Minibinder variants against pteridine reductase 1

The target was pteridine reductase 1 from Legionellaceae.

Target sequence: MNILLTGATGRLGREIAKFLNTPNNKIALHGRNQHNLDELAKSMDKSEVITVAHDLSLPEAAESIIQEVIHHFKSLDVLINNAACFNFGNFMEMPLPIIKNILQVNLVSLVMMTRLALPYLIAGKQGMIINIGSIAAREYIPGASTYCATKHGILGFSGSLFEEVRNQGVRVCTIAPGQLTISGVNEQNTIPPREVAQLVNYILNYPGTQSFPREIIVGAI

Starting binder sequence: GAFELENKEGRIGWVVLDTKDEELVDRVVEVLNDKGLSPEVVEEVRKEFPELSDKDLEDIVYVLSRL

Co-folded model of the target and the binder:
Amino acid sequence: MNILLTGATGRLGREIAKFLNTPNNKIALHGRNQHNLDELAKSMDKSEVITVAHDLSLPEAAESIIQEVIHHFKSLDVLINNAACFNFGNFMEMPLPIIKNILQVNLVSLVMMTRLALPYLIAGKQGMIINIGSIAAREYIPGASTYCATKHGILGFSGSLFEEVRNQGVRVCTIAPGQLTISGVNEQNTIPPREVAQLVNYILNYPGTQSFPREIIVGAI
Amino acid sequence: GAFELENKEGRIGWVVLDTKDEELVDRVVEVLNDKGLSPEVVEEVRKEFPELSDKDLEDIVYVLSRL
């Protein structure tokens, strides 16, 4: 499978990349930092891997990323929208450029990336979109109103898109985890990133022929 | 004041704090990125940087833990 993973060098992105590292996959690793992408790519010794360093806060980034991926792979089977940023604090004191940046990175870029990938996903017989959501899509967190808005927006977008494109062979799933574990920091009531990545891998290999999960909500135990 | 926070993996977050001291916030984030976000490290940071309020420290840690 030819796979584009955004936000590949984050805690969850790195664990997803480990599951993708198989001889049958060609993987485009997207992130902001070329050095971190190169280090991750070195660890992926089974797949054909390319790195695509772009800042998703820039409106043109989605076009550049898709053009580079198609130039190298000639096709695309899977888009994993994992890139995100987080903002927190008093809304009235949140600068307008930061509000715009969170909307751009978390929602606008995801929608634009998906729109630009979609023709290639349709041309592939088994096109798939996996959107990394959050439990924040179902919560109301004081201080994180704009972040919550983007995560709620991903659900509406994903569900509506799946209804539109499922008859063209494209499947859309949102994985909505709670708080991710940082080793040695918050290990209680959190989810190891590897366990979320395992669900991404399950969806990639989903055995159903007449069904597909639209959303997987993952809580800590 | 509003601050951009970057974790050791290069992920960006934003926080609004009561402090306006950018150099203080930068030094606190540098220590947290180097030593981690464990309760023991956070307590060391609280003691090393007493001019940072407990609320501002908690908010910095919260944002870094979400990146």

All structures and binding effects described here came from computation rather than measurement.

1. The first mutant changed binder glutamate 9 to tyrosine and tryptophan 14 to tyrosine. Glu9, in a loop, had hydrogen-bonded through its backbone to target Asn36. Trp14, in the second strand, had paired backbones with target Phe86 and Phe88 and rested against Asn87 and Ile98. The mutant was predicted to bind more tightly and became the incumbent. Tyr9 met target Arg11 and Arg14, its backbone bonding to Thr9. Tyr14 kept the old contacts and added target Cys85, Ile102 and a hydrogen bond to Asn101, while binder Ile12 paired with target Phe86. The smaller ring may have seated the strand better, though either replacement could have contributed.

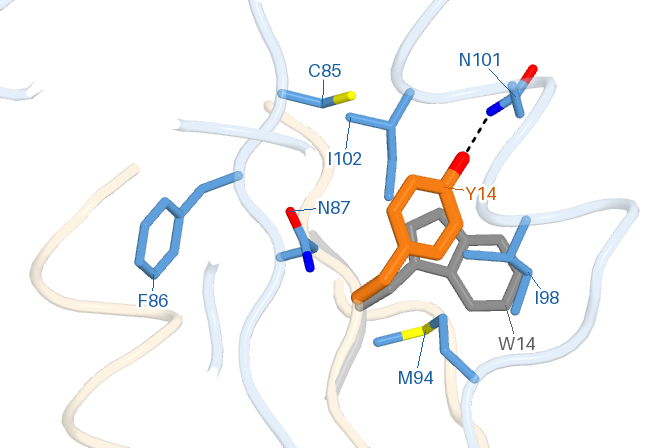
Tryptophan 14 to tyrosine, with the old side chain gray, the new one orange, and target residues including Cys85, Asn101 and Ile102 blue. Throughout, dashed lines are the polar contacts of just the one model drawn; the text counts only contacts that most of the models share.

2. Binder lysine 8 went to glutamine and glycine 13 to isoleucine. Lys8, in a loop, had made no lasting contact, and Gly13, in the second strand, had only grazed target Phe86. This mutant was expected to be a much weaker binder. It could not be placed reliably on the target, so crowding of the paired strand by isoleucine remained a guess.

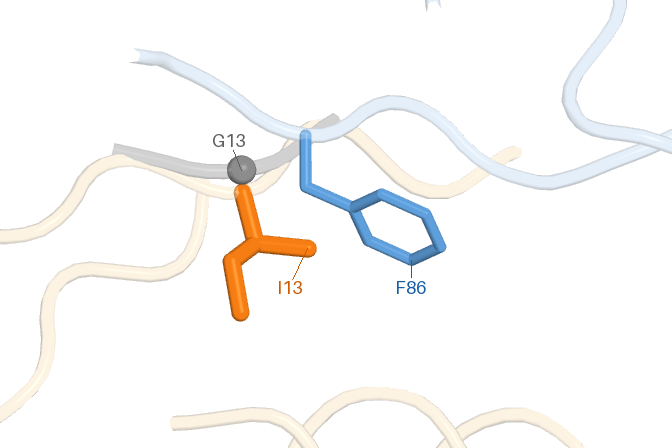
Glycine 13 to isoleucine beside target Phe86.

3. Binder tyrosine 14, which touched target Cys85, Asn87, Ile98, Asn101 and Ile102, was changed to histidine. The replacement was predicted to be deleterious. Histidine kept its backbone pairing but lost target Cys85, Asn101 and Ile102, and the backbone bonds of binder Tyr9 and Ile12 disappeared. The shorter, more polar ring probably underfilled the site.

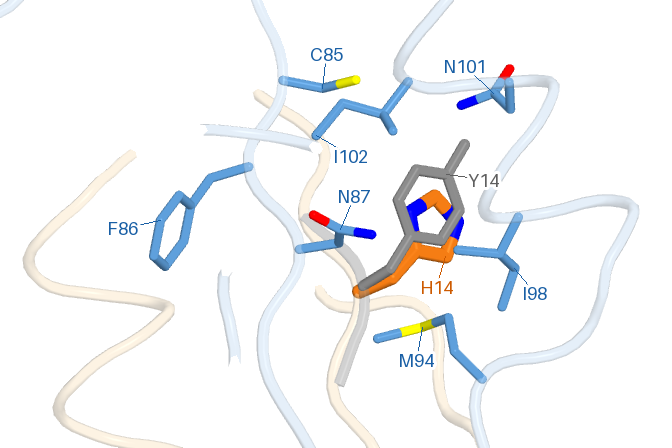
Tyrosine 14 to histidine among target Asn87, Ile98, Asn101 and Ile102.

4. At the binder's C-terminus, arginine 66 went to asparagine and leucine 67 to isoleucine. Arg66, in the third helix, had lain against target Phe86 and Gln179, while Leu67 had brushed target Arg11 and Phe86. The pair was predicted to be beneficial and was carried forward. Both new residues touched target Phe86, and position 66 let go of Gln179. Closer packing around that phenyl ring was a plausible cause, but the replacements were not tested separately.

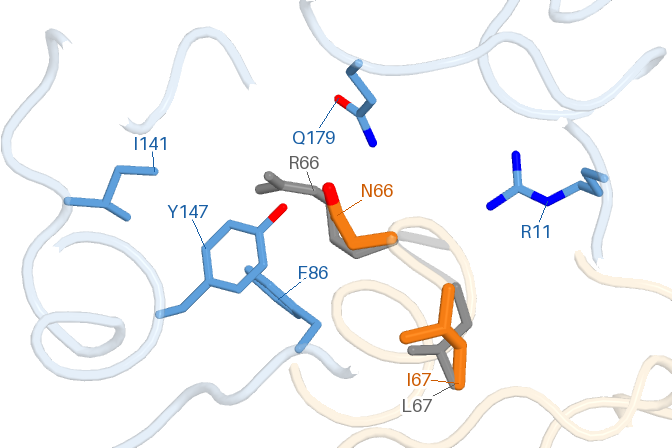
Arginine 66 to asparagine and leucine 67 to isoleucine near target Arg11, Phe86 and Gln179.

5. Alanine 2, in the binder's first strand and resting on target Pro95, was changed to isoleucine. The mutant was predicted to bind far more weakly than the incumbent. Isoleucine touched the same proline, so the contacts gave no explanation; there may have been too little room for a branched side chain.

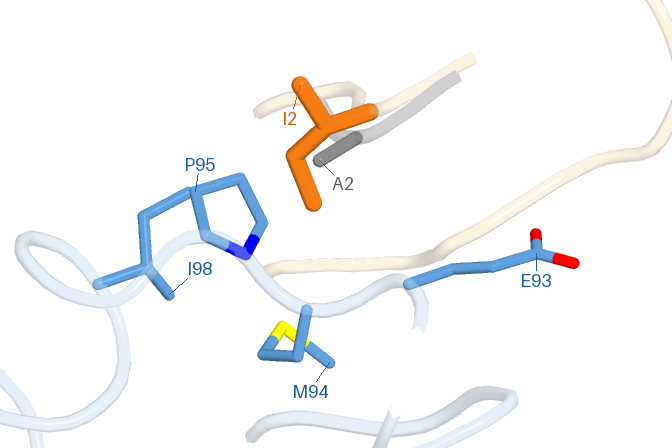
Alanine 2 to isoleucine near target Met94, Pro95 and Ile98.

6. In the binder's third helix, tyrosine 62 went to lysine and asparagine 66 to arginine. Both had touched target Phe86, and the tyrosine also Phe88. Together the replacements were predicted to be damaging. Arg66 regained target Gln179, but Lys62 held only Phe88. Losing an aromatic partner for these phenylalanines probably mattered, although the arginine may have shared the blame.

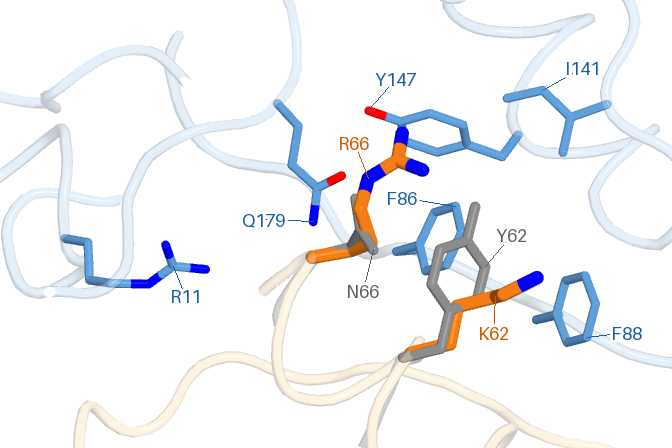
Tyrosine 62 to lysine and asparagine 66 to arginine beside target Phe86, Phe88 and Gln179.

7. Binder arginine 11, in the second strand, was changed to glutamate. It had touched target Gly10 and hydrogen-bonded to the backbone of Ala84. Expected to be a stronger binder, this mutant became the incumbent. Glu11 stayed against target Gly10 and bonded instead to the backbone of target Arg11, while binder Tyr9 lost its bond to target Thr9. A carboxylate likely suited this spot because it could accept a backbone hydrogen bond and removed a positive charge near the target's arginines.

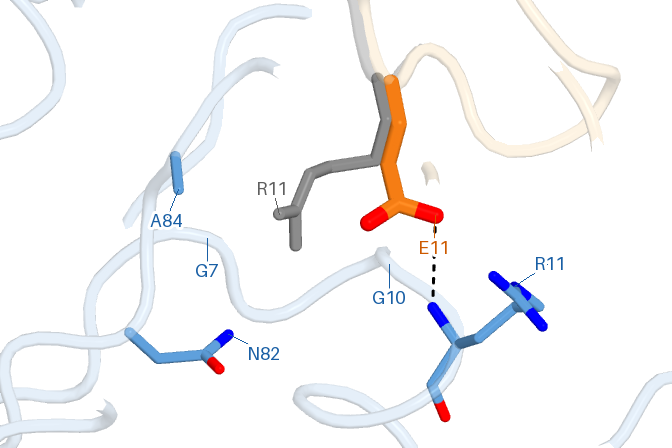
Binder arginine 11 to glutamate near target Gly10, Arg11 and Ala84.

8. Binder isoleucine 12 went to lysine and leucine 37 to methionine. Ile12 had leaned on target Arg32 and paired backbones with Phe86; Leu37, in a loop, had touched target Val185. The combination was predicted to be deleterious. Met37 kept its contact, and binder Gly10 gained a backbone bond to target Arg32, but Lys12 sat close to that arginine and lost its pairing. Repulsion between the positive charges was the likeliest cause.

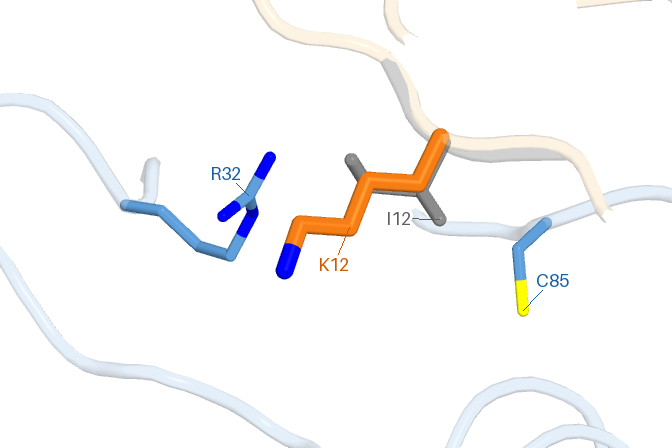
Isoleucine 12 to lysine beside target Arg32 and Cys85.

9. This mutant changed binder tyrosine 9 to isoleucine and valine 16 to methionine. Tyr9 had lain against target Arg11 and Arg14. Val16, in the second strand, had paired with target Phe88 and touched Gly89, Glu93 and Met94. A far weaker binder was expected. Ile9 contacted target Gly10, Arg11 and Asn36 but not Arg14, Met16 added target Pro95, and binder Glu11 lost its hydrogen bond. That loss, or crowding by the longer methionine, may have been responsible.

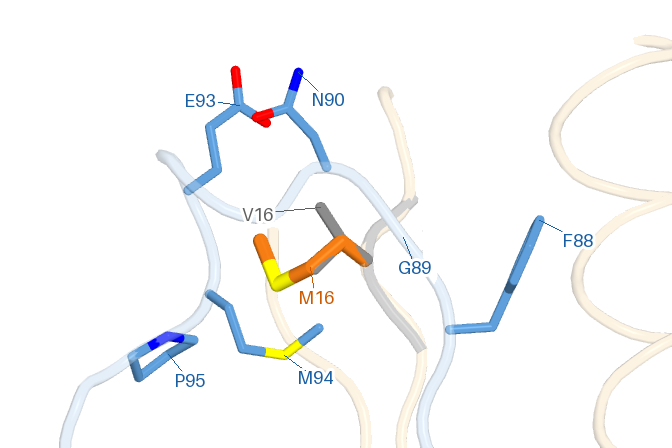
Valine 16 to methionine among target Phe88, Glu93, Met94 and Pro95.

10. Binder glycine 10 went to asparagine and valine 63 to alanine. Gly10, opening the second strand, had scarcely reached target Arg32, and Val63, in the third helix, had pressed on target Phe86. The mutant was predicted to bind more weakly. Asn10 hydrogen-bonded to target Asn36, and binder Tyr9 and Val15 gained contacts, but Ala63 and Ile67 no longer sat firmly on target Phe86. Uncovering that ring may have outweighed the gains.

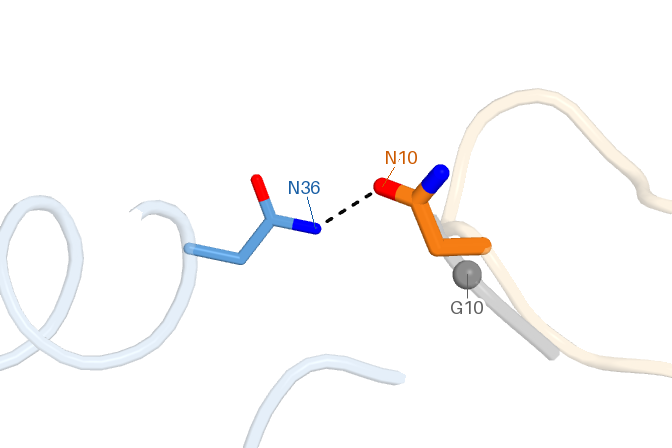
Binder glycine 10 to asparagine beside target Asn36.

11. Binder valine 16 went to asparagine and isoleucine 67 to glutamate. Val16 had nestled against target Gly89, Glu93 and Met94; Ile67 had touched target Phe86, its backbone bonding to Arg11. These replacements were predicted to be highly damaging. Asn16 traded target Gly89 for a bond to the Asn90 backbone, and Glu67 made only glancing contacts. Losing nonpolar packing probably cost more than was returned by a new salt bridge between binder Glu11 and target Arg11.

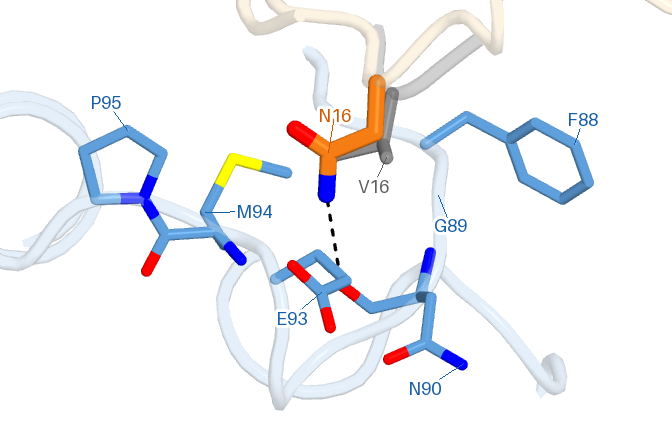
Valine 16 to asparagine near target Gly89, Asn90, Glu93 and Met94.

12. Binder tyrosine 14 was changed to glutamate and leucine 37 to proline. The tyrosine had fitted among target Cys85, Asn87, Ile98 and Ile102, and the leucine against Val185. The mutant was predicted to bind much more weakly. Glu14 retained only its backbone pairing and target Ile98, while Pro37 still reached Val185. A charge in place of the ring likely suited this largely nonpolar site poorly, though proline may also have strained its loop.

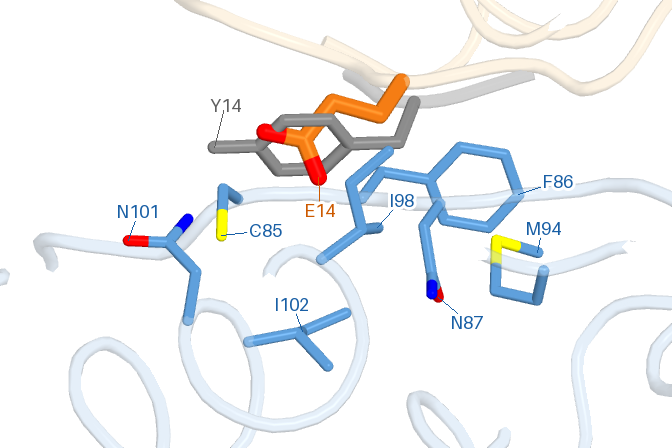
Tyrosine 14 to glutamate among target Cys85, Asn87, Ile98 and Ile102.

13. Binder asparagine 66, lying against target Phe86, was changed to glutamine. The replacement was predicted to be about neutral, and the incumbent stayed. Gln66 kept the contact, and binder Tyr9 picked up target Gly10. Either amide length apparently fitted.

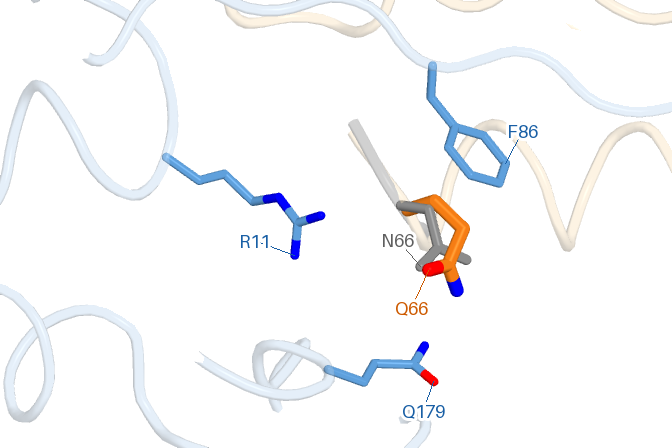
Asparagine 66 to glutamine near target Arg11, Phe86 and Gln179.

14. Binder alanine 2 went to tyrosine and asparagine 66 to valine. They had touched target Pro95 and Phe86, respectively. The result was expected to be a much weaker binder. Yet both contacts survived, Tyr2 added target Ile98, the Val66 backbone bonded to target Arg11, and binder Val63 and Ser65 gained contacts too. None of this explained the outcome, though bulk at position 2 was suspect after mutant 5.

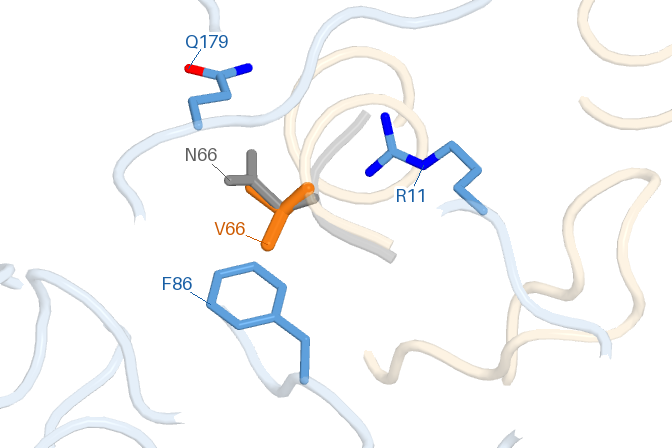
Asparagine 66 to valine near target Arg11, Phe86 and Gln179.

15. Binder tyrosine 14, set among target Cys85, Asn87, Ile98 and Ile102, was changed to phenylalanine. Weaker binding was predicted. Phe14 kept all these contacts and also touched target Asn101. The hydroxyl therefore seemed useful, but its earlier bond to that asparagine was absent from this incumbent, so the contacts left the reason open.

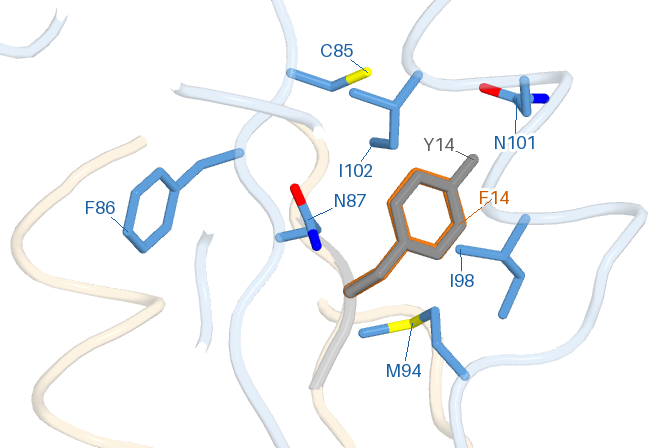
Tyrosine 14 to phenylalanine among target Asn87, Ile98, Asn101 and Ile102.

16. Binder valine 16 went to phenylalanine and serine 65 to leucine. Val16 had touched target Gly89, Glu93 and Met94, and the backbone of Ser65, in the third helix, had bonded to target Arg11. The pair was predicted to be deleterious. Phe16 lost target Met94, Leu65 exchanged that bond for contact with target Asn186, and binder Ile67 left target Phe86. Despite new contacts from binder Tyr9 and Asn66, either larger side chain may have disturbed the fit.

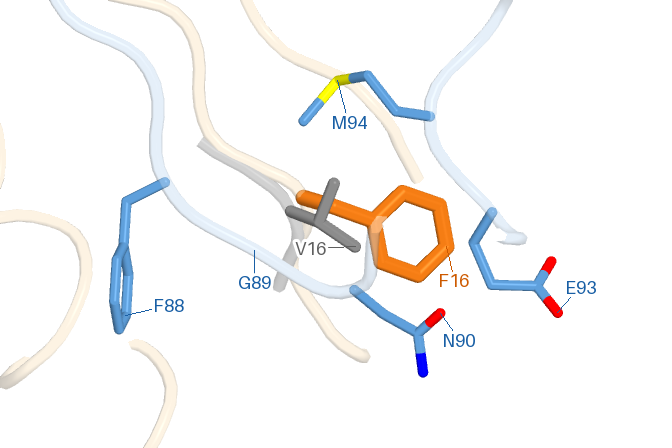
Valine 16 to phenylalanine beside target Gly89, Glu93 and Met94.

17. Binder tyrosine 9, which rested on target Arg11 and Arg14, was changed to aspartate. This was predicted to be tolerated, with little change in binding, and the incumbent was retained. Asp9 formed a salt bridge with target Arg14, and its backbone bonded to Thr9 and Asn36. These polar interactions apparently offset the lost ring packing.

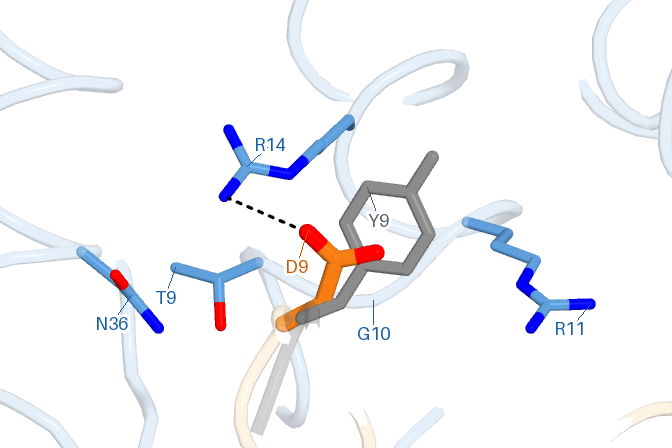
Tyrosine 9 to aspartate near target Thr9, Arg11, Arg14 and Asn36.

18. Binder leucine 64 went to glutamate and isoleucine 67 to arginine. Leu64, in the third helix, had only skimmed target Ile182, while Ile67 had engaged target Phe86 and Arg11. The replacements were predicted to be severely damaging. No dependable bound arrangement emerged, so contacts offered no explanation. Glutamate might have upset the binder's own packing, or the arginine might have been repelled by target Arg11.

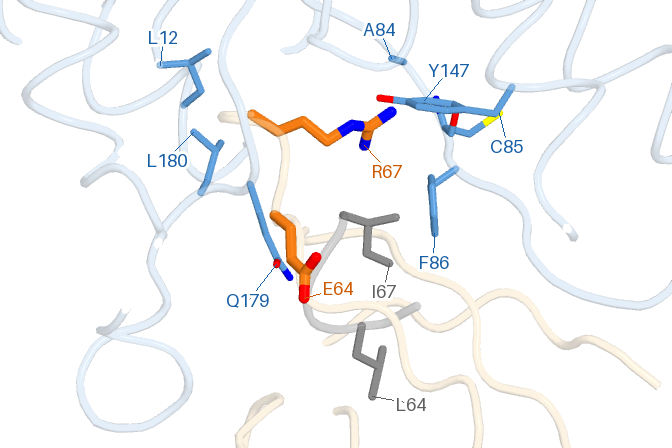
Leucine 64 to glutamate and isoleucine 67 to arginine, overlaid on the incumbent's pose near target Phe86, Tyr147 and Gln179.

The best design overall was mutant 7, which was predicted to bind far more tightly than the start. It combined glutamate 9 to tyrosine, arginine 11 to glutamate, tryptophan 14 to tyrosine, arginine 66 to asparagine and leucine 67 to isoleucine.

Final binder sequence: GAFELENKYGEIGYVVLDTKDEELVDRVVEVLNDKGLSPEVVEEVRKEFPELSDKDLEDIVYVLSNI

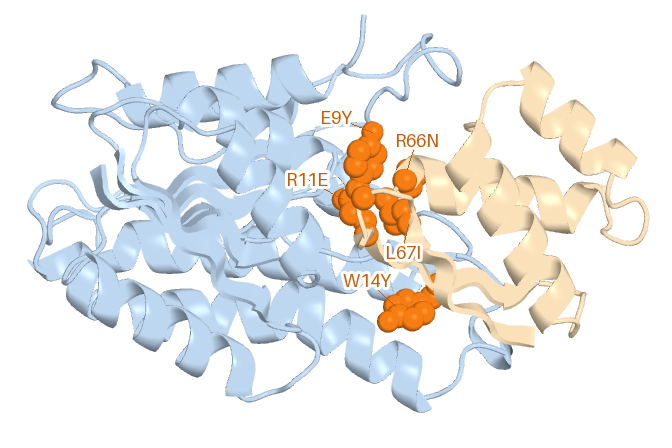
The whole final complex, with the target pale blue, the binder pale orange, and side chains that differ from the start as orange spheres.

The predictions favored a binder whose strand paired with target Phe86 and Phe88 through positions 12, 14 and 16. Tyrosine was preferred at 14, outdoing both histidine and phenylalanine as single replacements. Isoleucine at 12 and valine at 16 were favored too, although their alternatives appeared only in double mutants. The same caution applied to the aromatic and aliphatic cover that binder Tyr62, Val63 and Ile67 gave target Phe86. Near the target's arginines, the predictions favored glutamate over arginine at binder position 11 and accepted tyrosine or aspartate at 9. Position 66 took asparagine or glutamine about equally well, and position 2 did best with the small alanine.

The predictions argued against bulk at binder position 2 and, less directly, against replacing Gly13 with a large residue, enlarging position 16, putting positive charge beside target Arg32, or making the nonpolar contacts at 16 and 67 polar or charged.